Biochemist: Our target is a tetratricopeptide repeat protein, or possibly one domain of it, from a Gammaproteobacteria bacterium. Such repeats are helical and often serve as docking surfaces for other proteins. The binder is a nanobody, and both chains are numbered sequentially from the first residue shown.
Target sequence: MDMLQSLLKLYDEGQDNVLLRFSLGNEYFKRERYDEAEHHLRAALAHDPEYSAAWKILGRTLADAGRPLEAVAVFERGIEVAEGRGDIQAAKEMRVFLKRARKAVEGGGAG
Starting nanobody: DVQLVESGGGLVQPGGSLRLSCAASESISNIFSLAWYRQGPGEQRELVAVIIIGDTTAYADSVKGRFTISRDNAKNMVYLLMSNLRPEDTAVYYCNRVNYEPWGQGTQVTVSS

Predicted complex (target, then binder):
Amino acid sequence: MDMLQSLLKLYDEGQDNVLLRFSLGNEYFKRERYDEAEHHLRAALAHDPEYSAAWKILGRTLADAGRPLEAVAVFERGIEVAEGRGDIQAAKEMRVFLKRARKAVEGGGAG
Amino acid sequence: DVQLVESGGGLVQPGGSLRLSCAASESISNIFSLAWYRQGPGEQRELVAVIIIGDTTAYADSVKGRFTISRDNAKNMVYLLMSNLRPEDTAVYYCNRVNYEPWGQGTQVTVSS
């Protein structure tokens, strides 16, 4: 049973918490299943809005799905969260992605 | 489900200002993202402003510095303050949850030179 199938089994059995939702979202992101990734990452952030990694992966999901304006807002919020928690590495990573998303907004509009 | 109804459109002169309103039928405090879109004549609908949980905002380059999205969770309202309006801002404006259907009727903004 692969990782996604294992996570989905737990979810189907009724588990619903920040770590499970993040893990599902991240797994869908890696598989380029952006709608499913977004769904679970938003649920992870509903459980814990201070979860820096979920902000990062959600922003990347939106950018890779061709939705850079939304990604900009998500990365900006995620940087505030990461800095507020002292997570300097997460903030630095999101700034790189933020710069790319802003450039994509300039180049074609968000759609 | 949340119903969103746009209002506040009208005819304005170039350089003018207008505030659009979007009334929600229920609480918006837990809606992750809310946005204003517009669709000009013969054009595709485009996202012009977004506000997410925590009140972080982002804007399309065509409106940045001239438009301000905001929300009032106590009144279940989303706003778009538009200033320094130009003829190219002429469009039907829609308020919606981001990446969500169906769409409302929108509100017409006409900037006449």
């Amino acid at each position: 049973m692969d990782m996604l199938q294992s996570l989905l089994k737990l979810y189907d059995e009724g588990q619903d918490n920040v770590l499970l939702r993040f893990s599902l979202g991240n797994e869908y992101f890696k598989r380029e299943r952006y709608d499913e990734a977004e769904h679970h990452l938003r649920a992870a952030l509903a459980h814990d809005p201070e979860y820096s990694a979920a902000w990062k992966i959600l922003g990347r999901t939106l950018a890779d799905a061709g939705r850079p304006l939304e990604a900009v807002a998500v990365f900006e919020r995620g940087i505030e969260v990461a800095e507020g928690r002292g997570d300097i590495q997460a903030a630095k990573e999101m700034r790189v992605f933020l710069k790319r998303a802003r450039k994509a907004v300039e180049g074609g509009g968000a759609g | 489900d949340v119903q969103l109804v746009e209002s506040g459109g009208g005819l304005v002169q170039p350089g003018g200002s207008l505030r659009l309103s979007c009334a929600a039928s229920e609480s918006i405090s837990n809606i992750f993202s809310l946005a204003w879109y517009r669709q000009g004549p013969g054009e595709q609908r485009e996202l012009v402003a977004v506000i997410i949980i925590g009140d972080t905002t982002a804007y399309a380059d065509s409106v940045k510095g001239r438009f301000t999205i905001s929300r009032d969770n106590a009144k279940n309202m989303v706003y778009l303050l538009m200033s320094n309006l130009r003829p190219e801002d002429t469009a039907v404006y829609y308020c919606n949850r981001v990446n969500y259907e169906p769409w409302g009727q929108g509100t017409q903004v006409t900037v006449s030179s």
Where does the nanobody sit?

Structural biologist: Mostly on helices. The target offers a greasy patch (L45, W55, L58, A73, V74) with R42 and R77 beside it, and a second area around R67, L69, E70 and V72, with V105 and E106 nearby. In the starting model, the binder's F32 covers the patch, I52 and T56 lie along A73, A58 meets L69, and V98 and N99 reach E70 and R67. One caution: the binder's D61 lies near the target's E106, and both are negative. Everything here, poses and effects alike, is computed by a structure prediction model that rates the interface; nothing is measured.

Biochemist: Trial 1 combines T56→I, A58→N and N99→Y. What do the old residues touch?

Structural biologist: T56 touches the target's A73, A58 rests against L69, V72 and A73, and N99 meets R67. The trio is strongly disfavored by the calculation, and the model finds no reliable placement for it. The contacts can't say which mutation is to blame, so the starting design remains the working design.

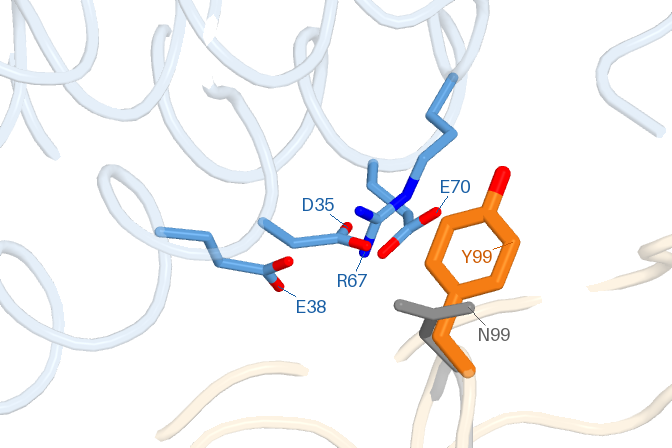
N99→Y from trial 1 laid onto the earlier pose, with the old side chain in gray, the new one in orange and the target's D35, E38, R67 and E70 in blue. These views use one predicted model apiece and draw its polar contacts as dashes; the text goes by what most predictions agree on, which may be fewer bonds.

Biochemist: Trial 2 goes to the greasy patch with F32→R, alongside T56→L and T57→V.

Structural biologist: F32 sits against the target's R42, L45, W55, L58 and V74; T56 touches A73, and T57 only grazes A73 and E76. The combination heavily underperforms in silico, again without a dependable pose. A likely contributor is R32, which would bring a positive charge to a nonpolar patch beside the target's own R42. The working design is unchanged.

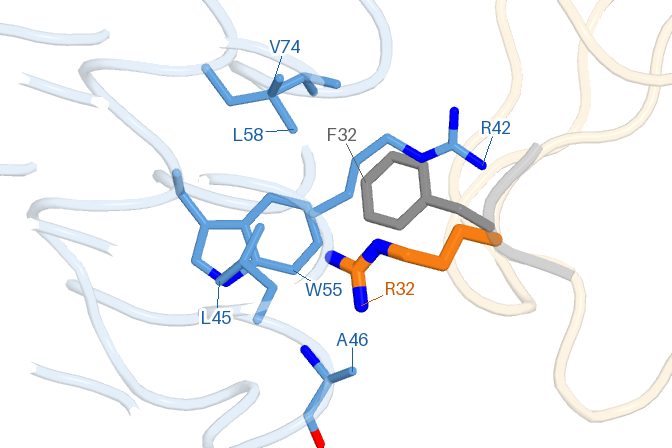
F32→R from trial 2 laid onto the earlier pose, near the target's R42, L45, A46, W55, L58 and V74.

Biochemist: Trial 3 keeps a ring at that position: F32→H, with T56→L.

Structural biologist: The same F32 and T56 contacts are at stake. The predicted effect is strongly negative, and the pose is not trustworthy. Histidine is more polar than phenylalanine, which may suit this patch poorly, though L56 could share the blame. Neither mutation is kept.

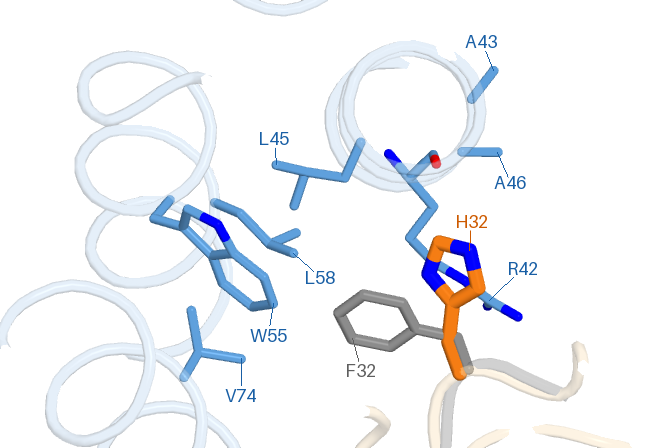
F32→H from trial 3 laid onto the earlier pose, near the target's R42, A43, L45, A46, W55, L58 and V74.

Biochemist: Trial 4 tries F32→Y with I53→S. Tyrosine is phenylalanine plus a hydroxyl.

Structural biologist: And I53 makes only slight contact with the target's R77. This pair, too, is strongly disfavored by the calculation, with no settled pose. The added hydroxyl may be unwelcome among nonpolar side chains, but the pair alone can't separate Y32 from S53. The working design stands.

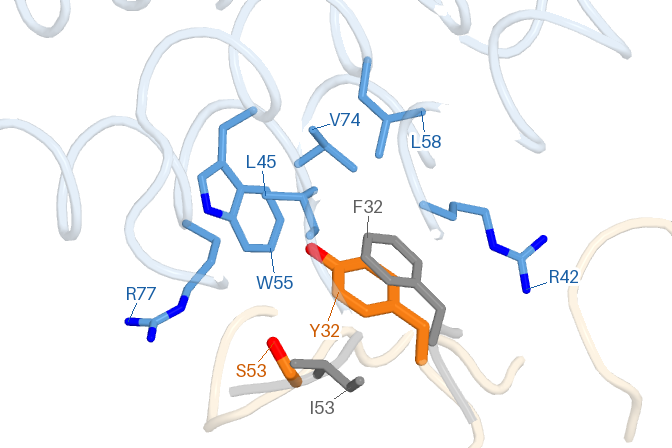
F32→Y and I53→S from trial 4 laid onto the earlier pose, near the target's R42, L45, W55, L58, V74 and R77.

Biochemist: Trial 5 pairs S33→G with A58→S. Does residue 33 touch the target?

Structural biologist: Not steadily; A58 does, against L69, V72 and A73. The pair outperforms the starting design in silico and becomes the working design. S58 keeps A58's contacts and adds a hydrogen bond to the backbone of the target's L69, a plausible benefit of a small hydroxyl. Elsewhere, N99 gains a hydrogen bond to E38. The gain belongs to the pair, since neither mutation is tested alone here.

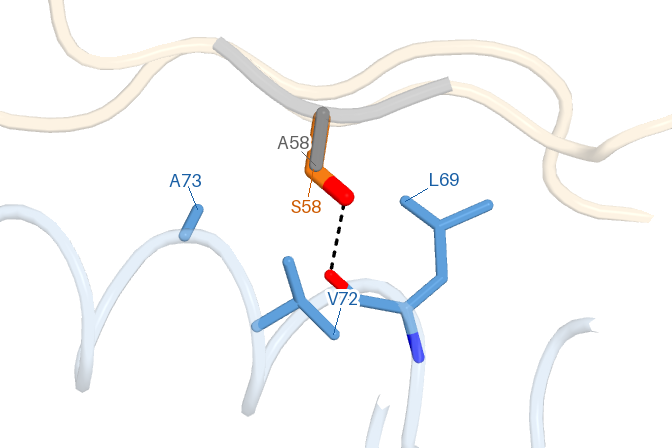
A58→S from trial 5, near the target's L69, V72 and A73.

Biochemist: With G33 and S58 in place, trial 6 enlarges two side chains: I52→Y and Y59→W.

Structural biologist: I52 touches the target's W55, A73, V74 and R77, while Y59 only brushes L69 and V105. The predicted effect is strongly negative, and the model can't place the pair confidently. Extra bulk at 52 may be hard to fit, but W59 changes too. Both are dropped.

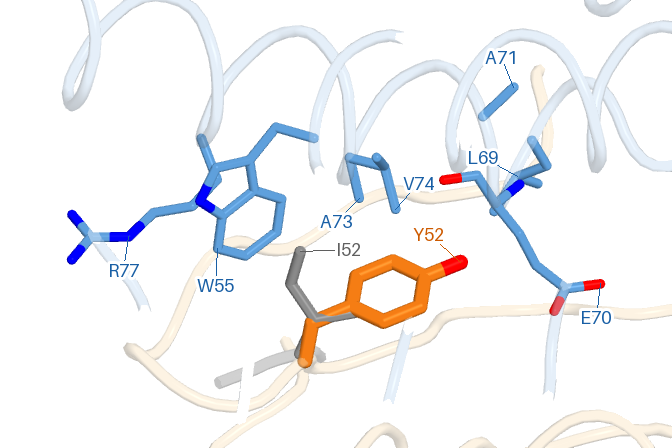
I52→Y from trial 6 laid onto the earlier pose, near the target's W55, L69, E70, A71, A73, V74 and R77.

Biochemist: Trial 7 is a single mutation, T56→S. In the working design, T56 touches the target's A73 and R77.

Structural biologist: The calculation is neutral: the variant rates about the same. S56 keeps R77 but loses its packing against A73, probably because it lacks threonine's methyl group. T56 stays.

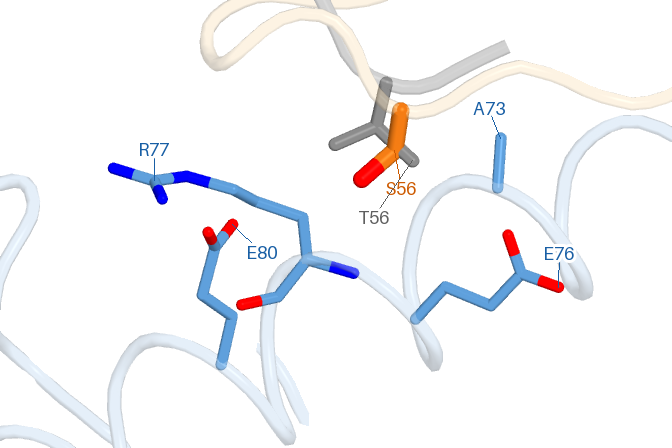
T56→S from trial 7, near the target's A73, E76, R77 and E80.

Biochemist: Trial 8 tests F32→Y by itself.

Structural biologist: That's useful, because F32 now touches the target's R42, W55, L58 and V74 with nothing else altered. The mutation is strongly disfavored by the calculation, with no reliable pose. So Y32 is enough to cause a large predicted loss, consistent with a polar hydroxyl fitting badly there. F32 is retained.

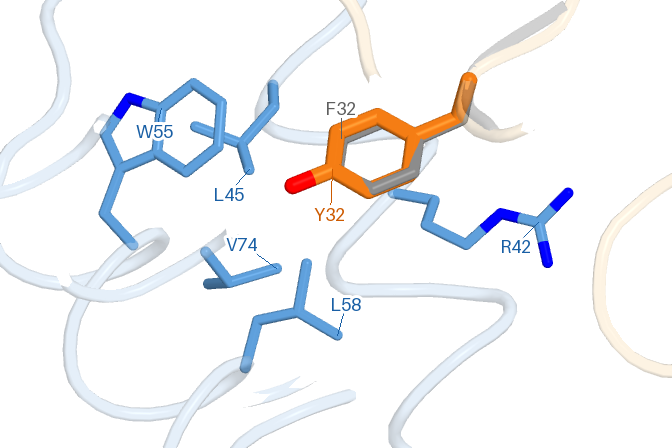
F32→Y from trial 8 laid onto the earlier pose, near the target's R42, L45, W55, L58 and V74.

Biochemist: Trial 9 joins Y59→V and N99→H.

Structural biologist: Y59 barely reaches the target's L69 and V105. N99 hydrogen-bonds to E38 and also touches R67. The predicted effect is positive, so V59 and H99 enter the working design. H99 keeps R67 and swaps its hydrogen bond from E38 to D35, another acid; V59 still grazes L69, while V50 loses its contact there. The contacts don't show which mutation brings the gain.

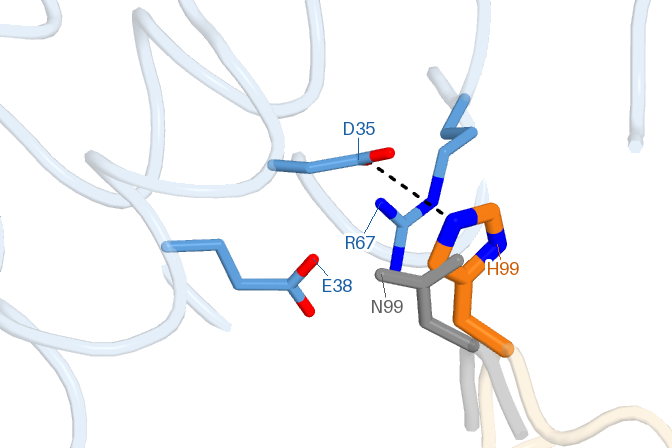
N99→H from trial 9, near the target's D35, E38 and R67.

Biochemist: Trial 10 returns to F32→Y, now with T56→A.

Structural biologist: F32 still covers R42, W55, L58 and V74, and T56 still touches A73 and R77. The pair badly underperforms in silico and has no dependable pose. Y32 alone did the same in trial 8, so A56 can't be judged. The working design is unchanged.

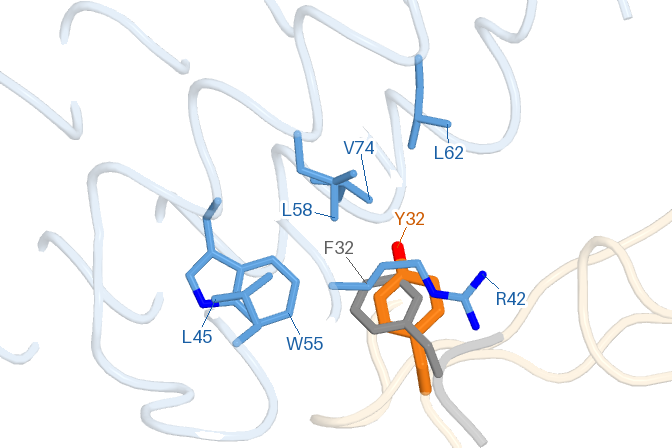
F32→Y from trial 10, near the target's R42, L45, W55, L58, L62 and V74.

Biochemist: Trial 11 puts a long, charged side chain at the same CDR2 position: T56→R.

Structural biologist: T56's neighbors are the target's A73 and R77. The calculation strongly disfavors the mutation, and the pose is uncertain. Placing a positive charge near R77 probably causes repulsion. T56 remains.

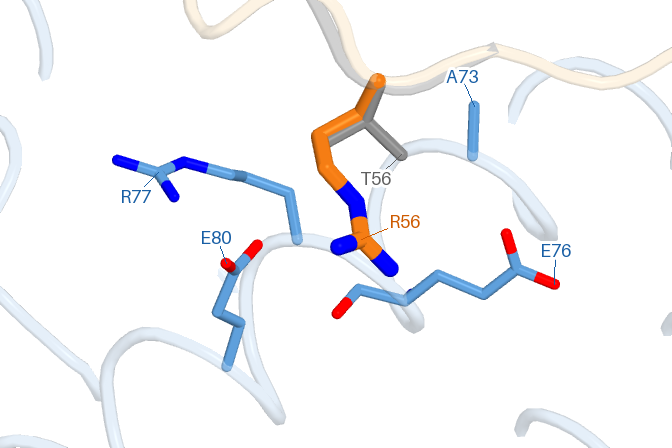
T56→R from trial 11 laid onto the earlier pose, near the target's A73, E76, R77 and E80.

Biochemist: Trial 12 is G54→Y, giving a bare glycine a large aromatic side chain.

Structural biologist: G54 only skims the target's R77. The predicted effect is strongly negative, with no confident placement. The added bulk may not fit this version of the loop. G54 is kept.

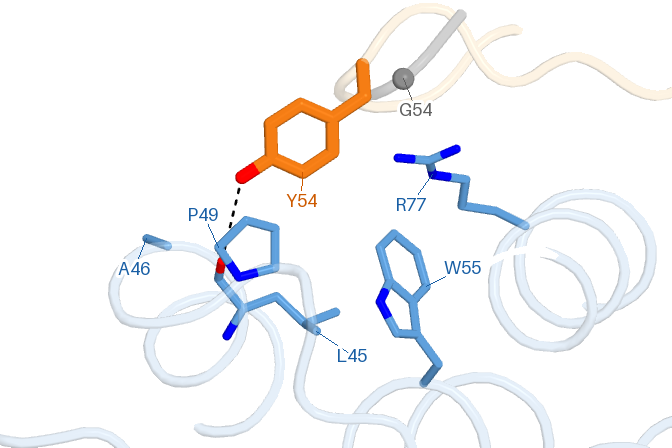
G54→Y from trial 12, near the target's L45, A46, P49, W55 and R77.

Biochemist: Trial 13 reverses one earlier change, G33→S.

Structural biologist: G33 has no steady contact with the target, and neither does S33. Even so, the reversal is strongly disfavored by the calculation. V50 even regains L69, so the contacts don't explain the loss. It does support keeping G33 in the working design.

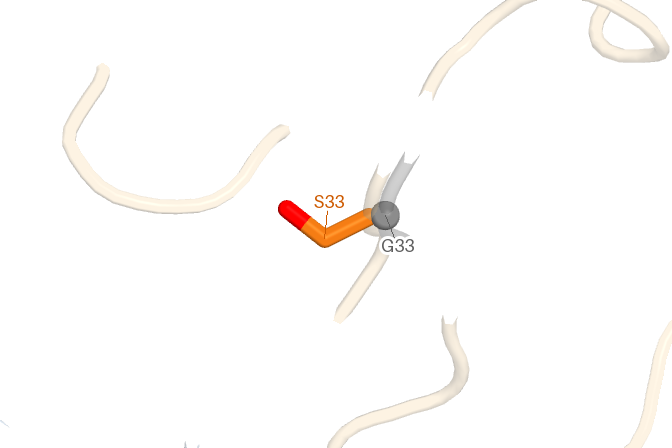
G33→S from trial 13, with no target residue close enough to be drawn.

Biochemist: Trial 14 combines G54→S with V98→P.

Structural biologist: G54 grazes R77, and V98 rests on the target's E70. The pair sharply underperforms in silico, without a trustworthy pose. Proline's rigidity could disturb the CDR3 loop, but S54 can't be excluded as a cause. Neither is adopted.

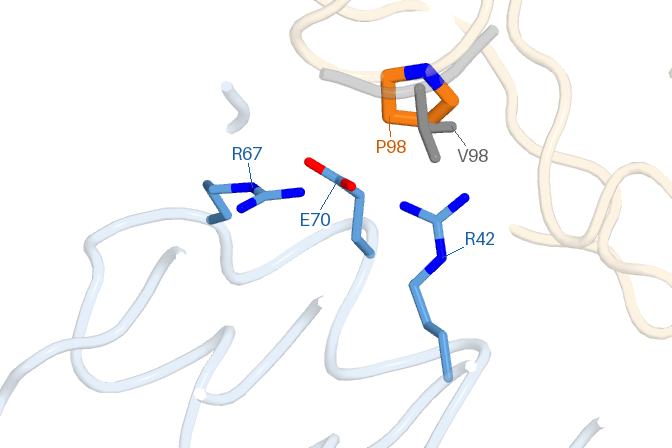
V98→P from trial 14 laid onto the earlier pose, near the target's R42, R67 and E70.

Biochemist: Trial 15 is T57→S with S58→K.

Structural biologist: T57 makes faint contact with A73 and E76; S58 has its hydrogen bond to L69's backbone and packs against L69, V72 and A73. The predicted effect is strongly negative, and no pose is reliable. A charged lysine is probably a poor match for those nonpolar neighbors, though S57 is also present. S58 stays.

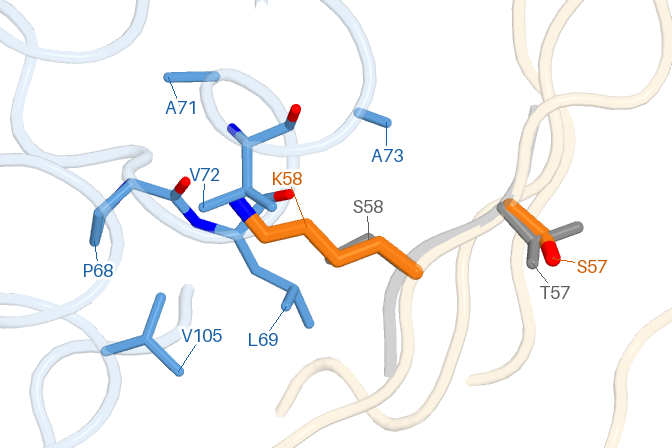
T57→S and S58→K from trial 15 laid onto the earlier pose, near the target's P68, L69, A71, V72, A73 and V105.

Biochemist: Trial 16 uses the opposite charge, S58→D, plus I53→Q.

Structural biologist: The S58 contacts are the same, and I53 lightly touches W55 and R77. This pair is also strongly disfavored by the calculation and lacks a settled pose. A negative charge may suit the nonpolar surroundings no better, with Q53 a possible contributor. The working design holds.

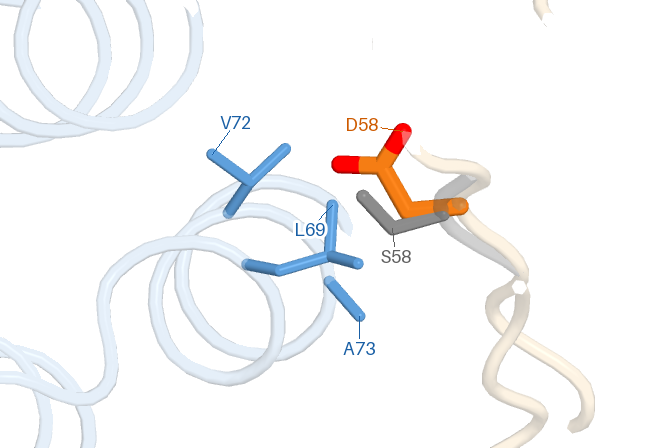
S58→D from trial 16 laid onto the earlier pose, near the target's L69, V72 and A73.

Biochemist: Trial 17 changes three residues together: F32→W, G54→Y and T56→S.

Structural biologist: F32 covers R42, W55, L58 and V74, G54 skims R77, and T56 touches A73 and R77. Together, the three outperform the working design in silico and replace it. W32 spans R42, L45, W55 and L58; Y54 now packs against P49, W55 and R77; S56 hydrogen-bonds to A73's backbone. I52 gives up W55 and R77. The larger aromatic surface plausibly helps, but only as a set: Y54 alone fared badly, S56 alone was neutral, and W32 has no solo test.

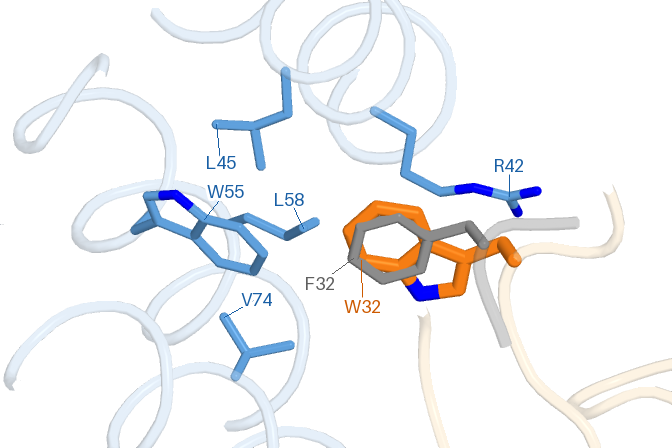
F32→W from trial 17, near the target's R42, L45, W55, L58 and V74.

Biochemist: Trial 18 places isoleucine at two positions, Y54→I and S58→I.

Structural biologist: Y54 holds P49, W55 and R77, while S58 has its hydrogen bond and packing around L69. The predicted effect is strongly negative, with no dependable pose. The pair gives up an aromatic ring and a hydroxyl, either of which may matter. Y54 and S58 remain.

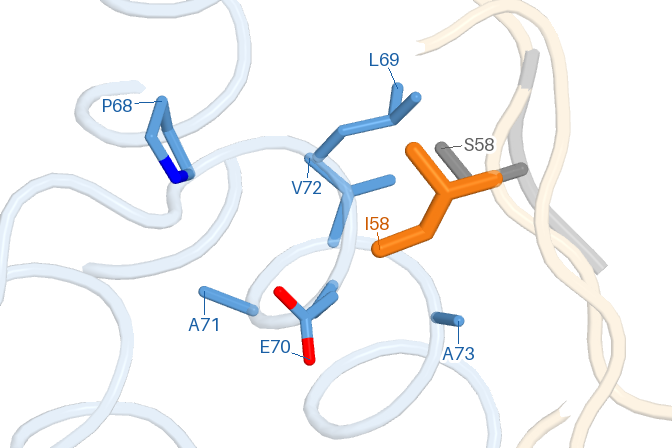
S58→I from trial 18 laid onto the earlier pose, near the target's P68, L69, E70, A71, V72 and A73.

Biochemist: Trial 19 is a single, modest mutation in CDR3: V98→L.

Structural biologist: V98 now only brushes the target's E70. The mutation is favored by the calculation and joins the working design. L98 packs properly against E70, probably because leucine is longer. H99 now hydrogen-bonds to R67 and E70, and D61 touches V105, while V50 loses E70.

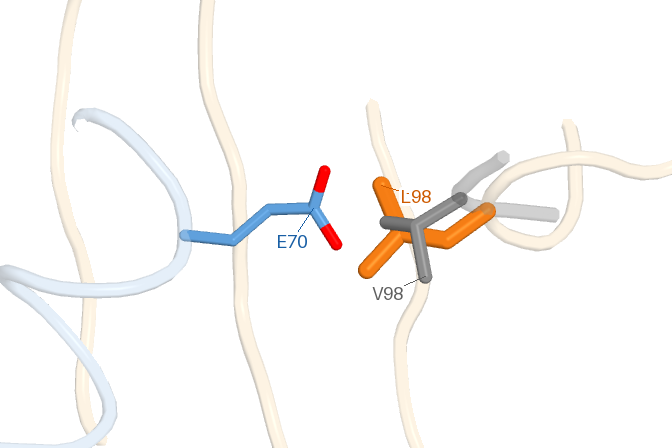
V98→L from trial 19, near the target's E70.

Biochemist: So which design is the best overall?

Structural biologist: The one from trial 19, carrying W32, G33, Y54, S56, S58, V59, L98 and H99. It's predicted to be far better than the start, with a confidently modelled interface, though whether it really binds is unknown.
Final nanobody: DVQLVESGGGLVQPGGSLRLSCAASESISNIWGLAWYRQGPGEQRELVAVIIIYDSTSVADSVKGRFTISRDNAKNMVYLLMSNLRPEDTAVYYCNRLHYEPWGQGTQVTVSS

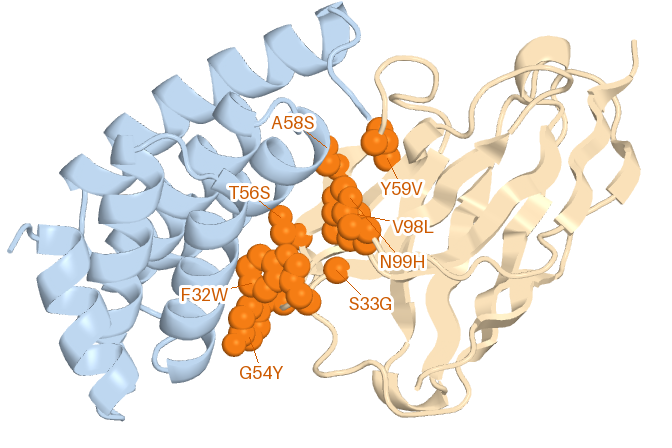
The whole final complex, with the target in pale blue, the binder in pale orange and the side chains that differ from the start as orange spheres.

Biochemist: What, then, does this target want from a binder?

Structural biologist: At binder position 32, the predictions favor a large, mostly nonpolar aromatic over the patch at L45, W55 and L58. Phenylalanine serves, and tryptophan does well alongside Y54 and S56. Tyrosine is costly even alone, and arginine and histidine fail in combinations.

Biochemist: And CDR2?

Structural biologist: Small, uncharged, hydroxyl-bearing residues look best at 56 and 58, where serine can hydrogen-bond to the backbones of A73 and L69. Arginine at 56 is disfavored on its own; lysine, aspartate and isoleucine at 58 appear only in losing pairs, so that warning is softer. Tyrosine at 54 depends on its partners, and I52 is best left alone, on limited evidence.

Biochemist: That leaves CDR3 and the residues that barely touch the target.

Structural biologist: At 98, the predictions favor leucine against E70. At 99, histidine can engage R67 and E70, though its arrival coincided with V59. Keep G33 despite its lack of contacts. D61 still sits near E106 with the same charge, an untested weak spot. Above all, judge mutations in context: Y54 is predicted to hurt in one background and to belong to a winning set in another.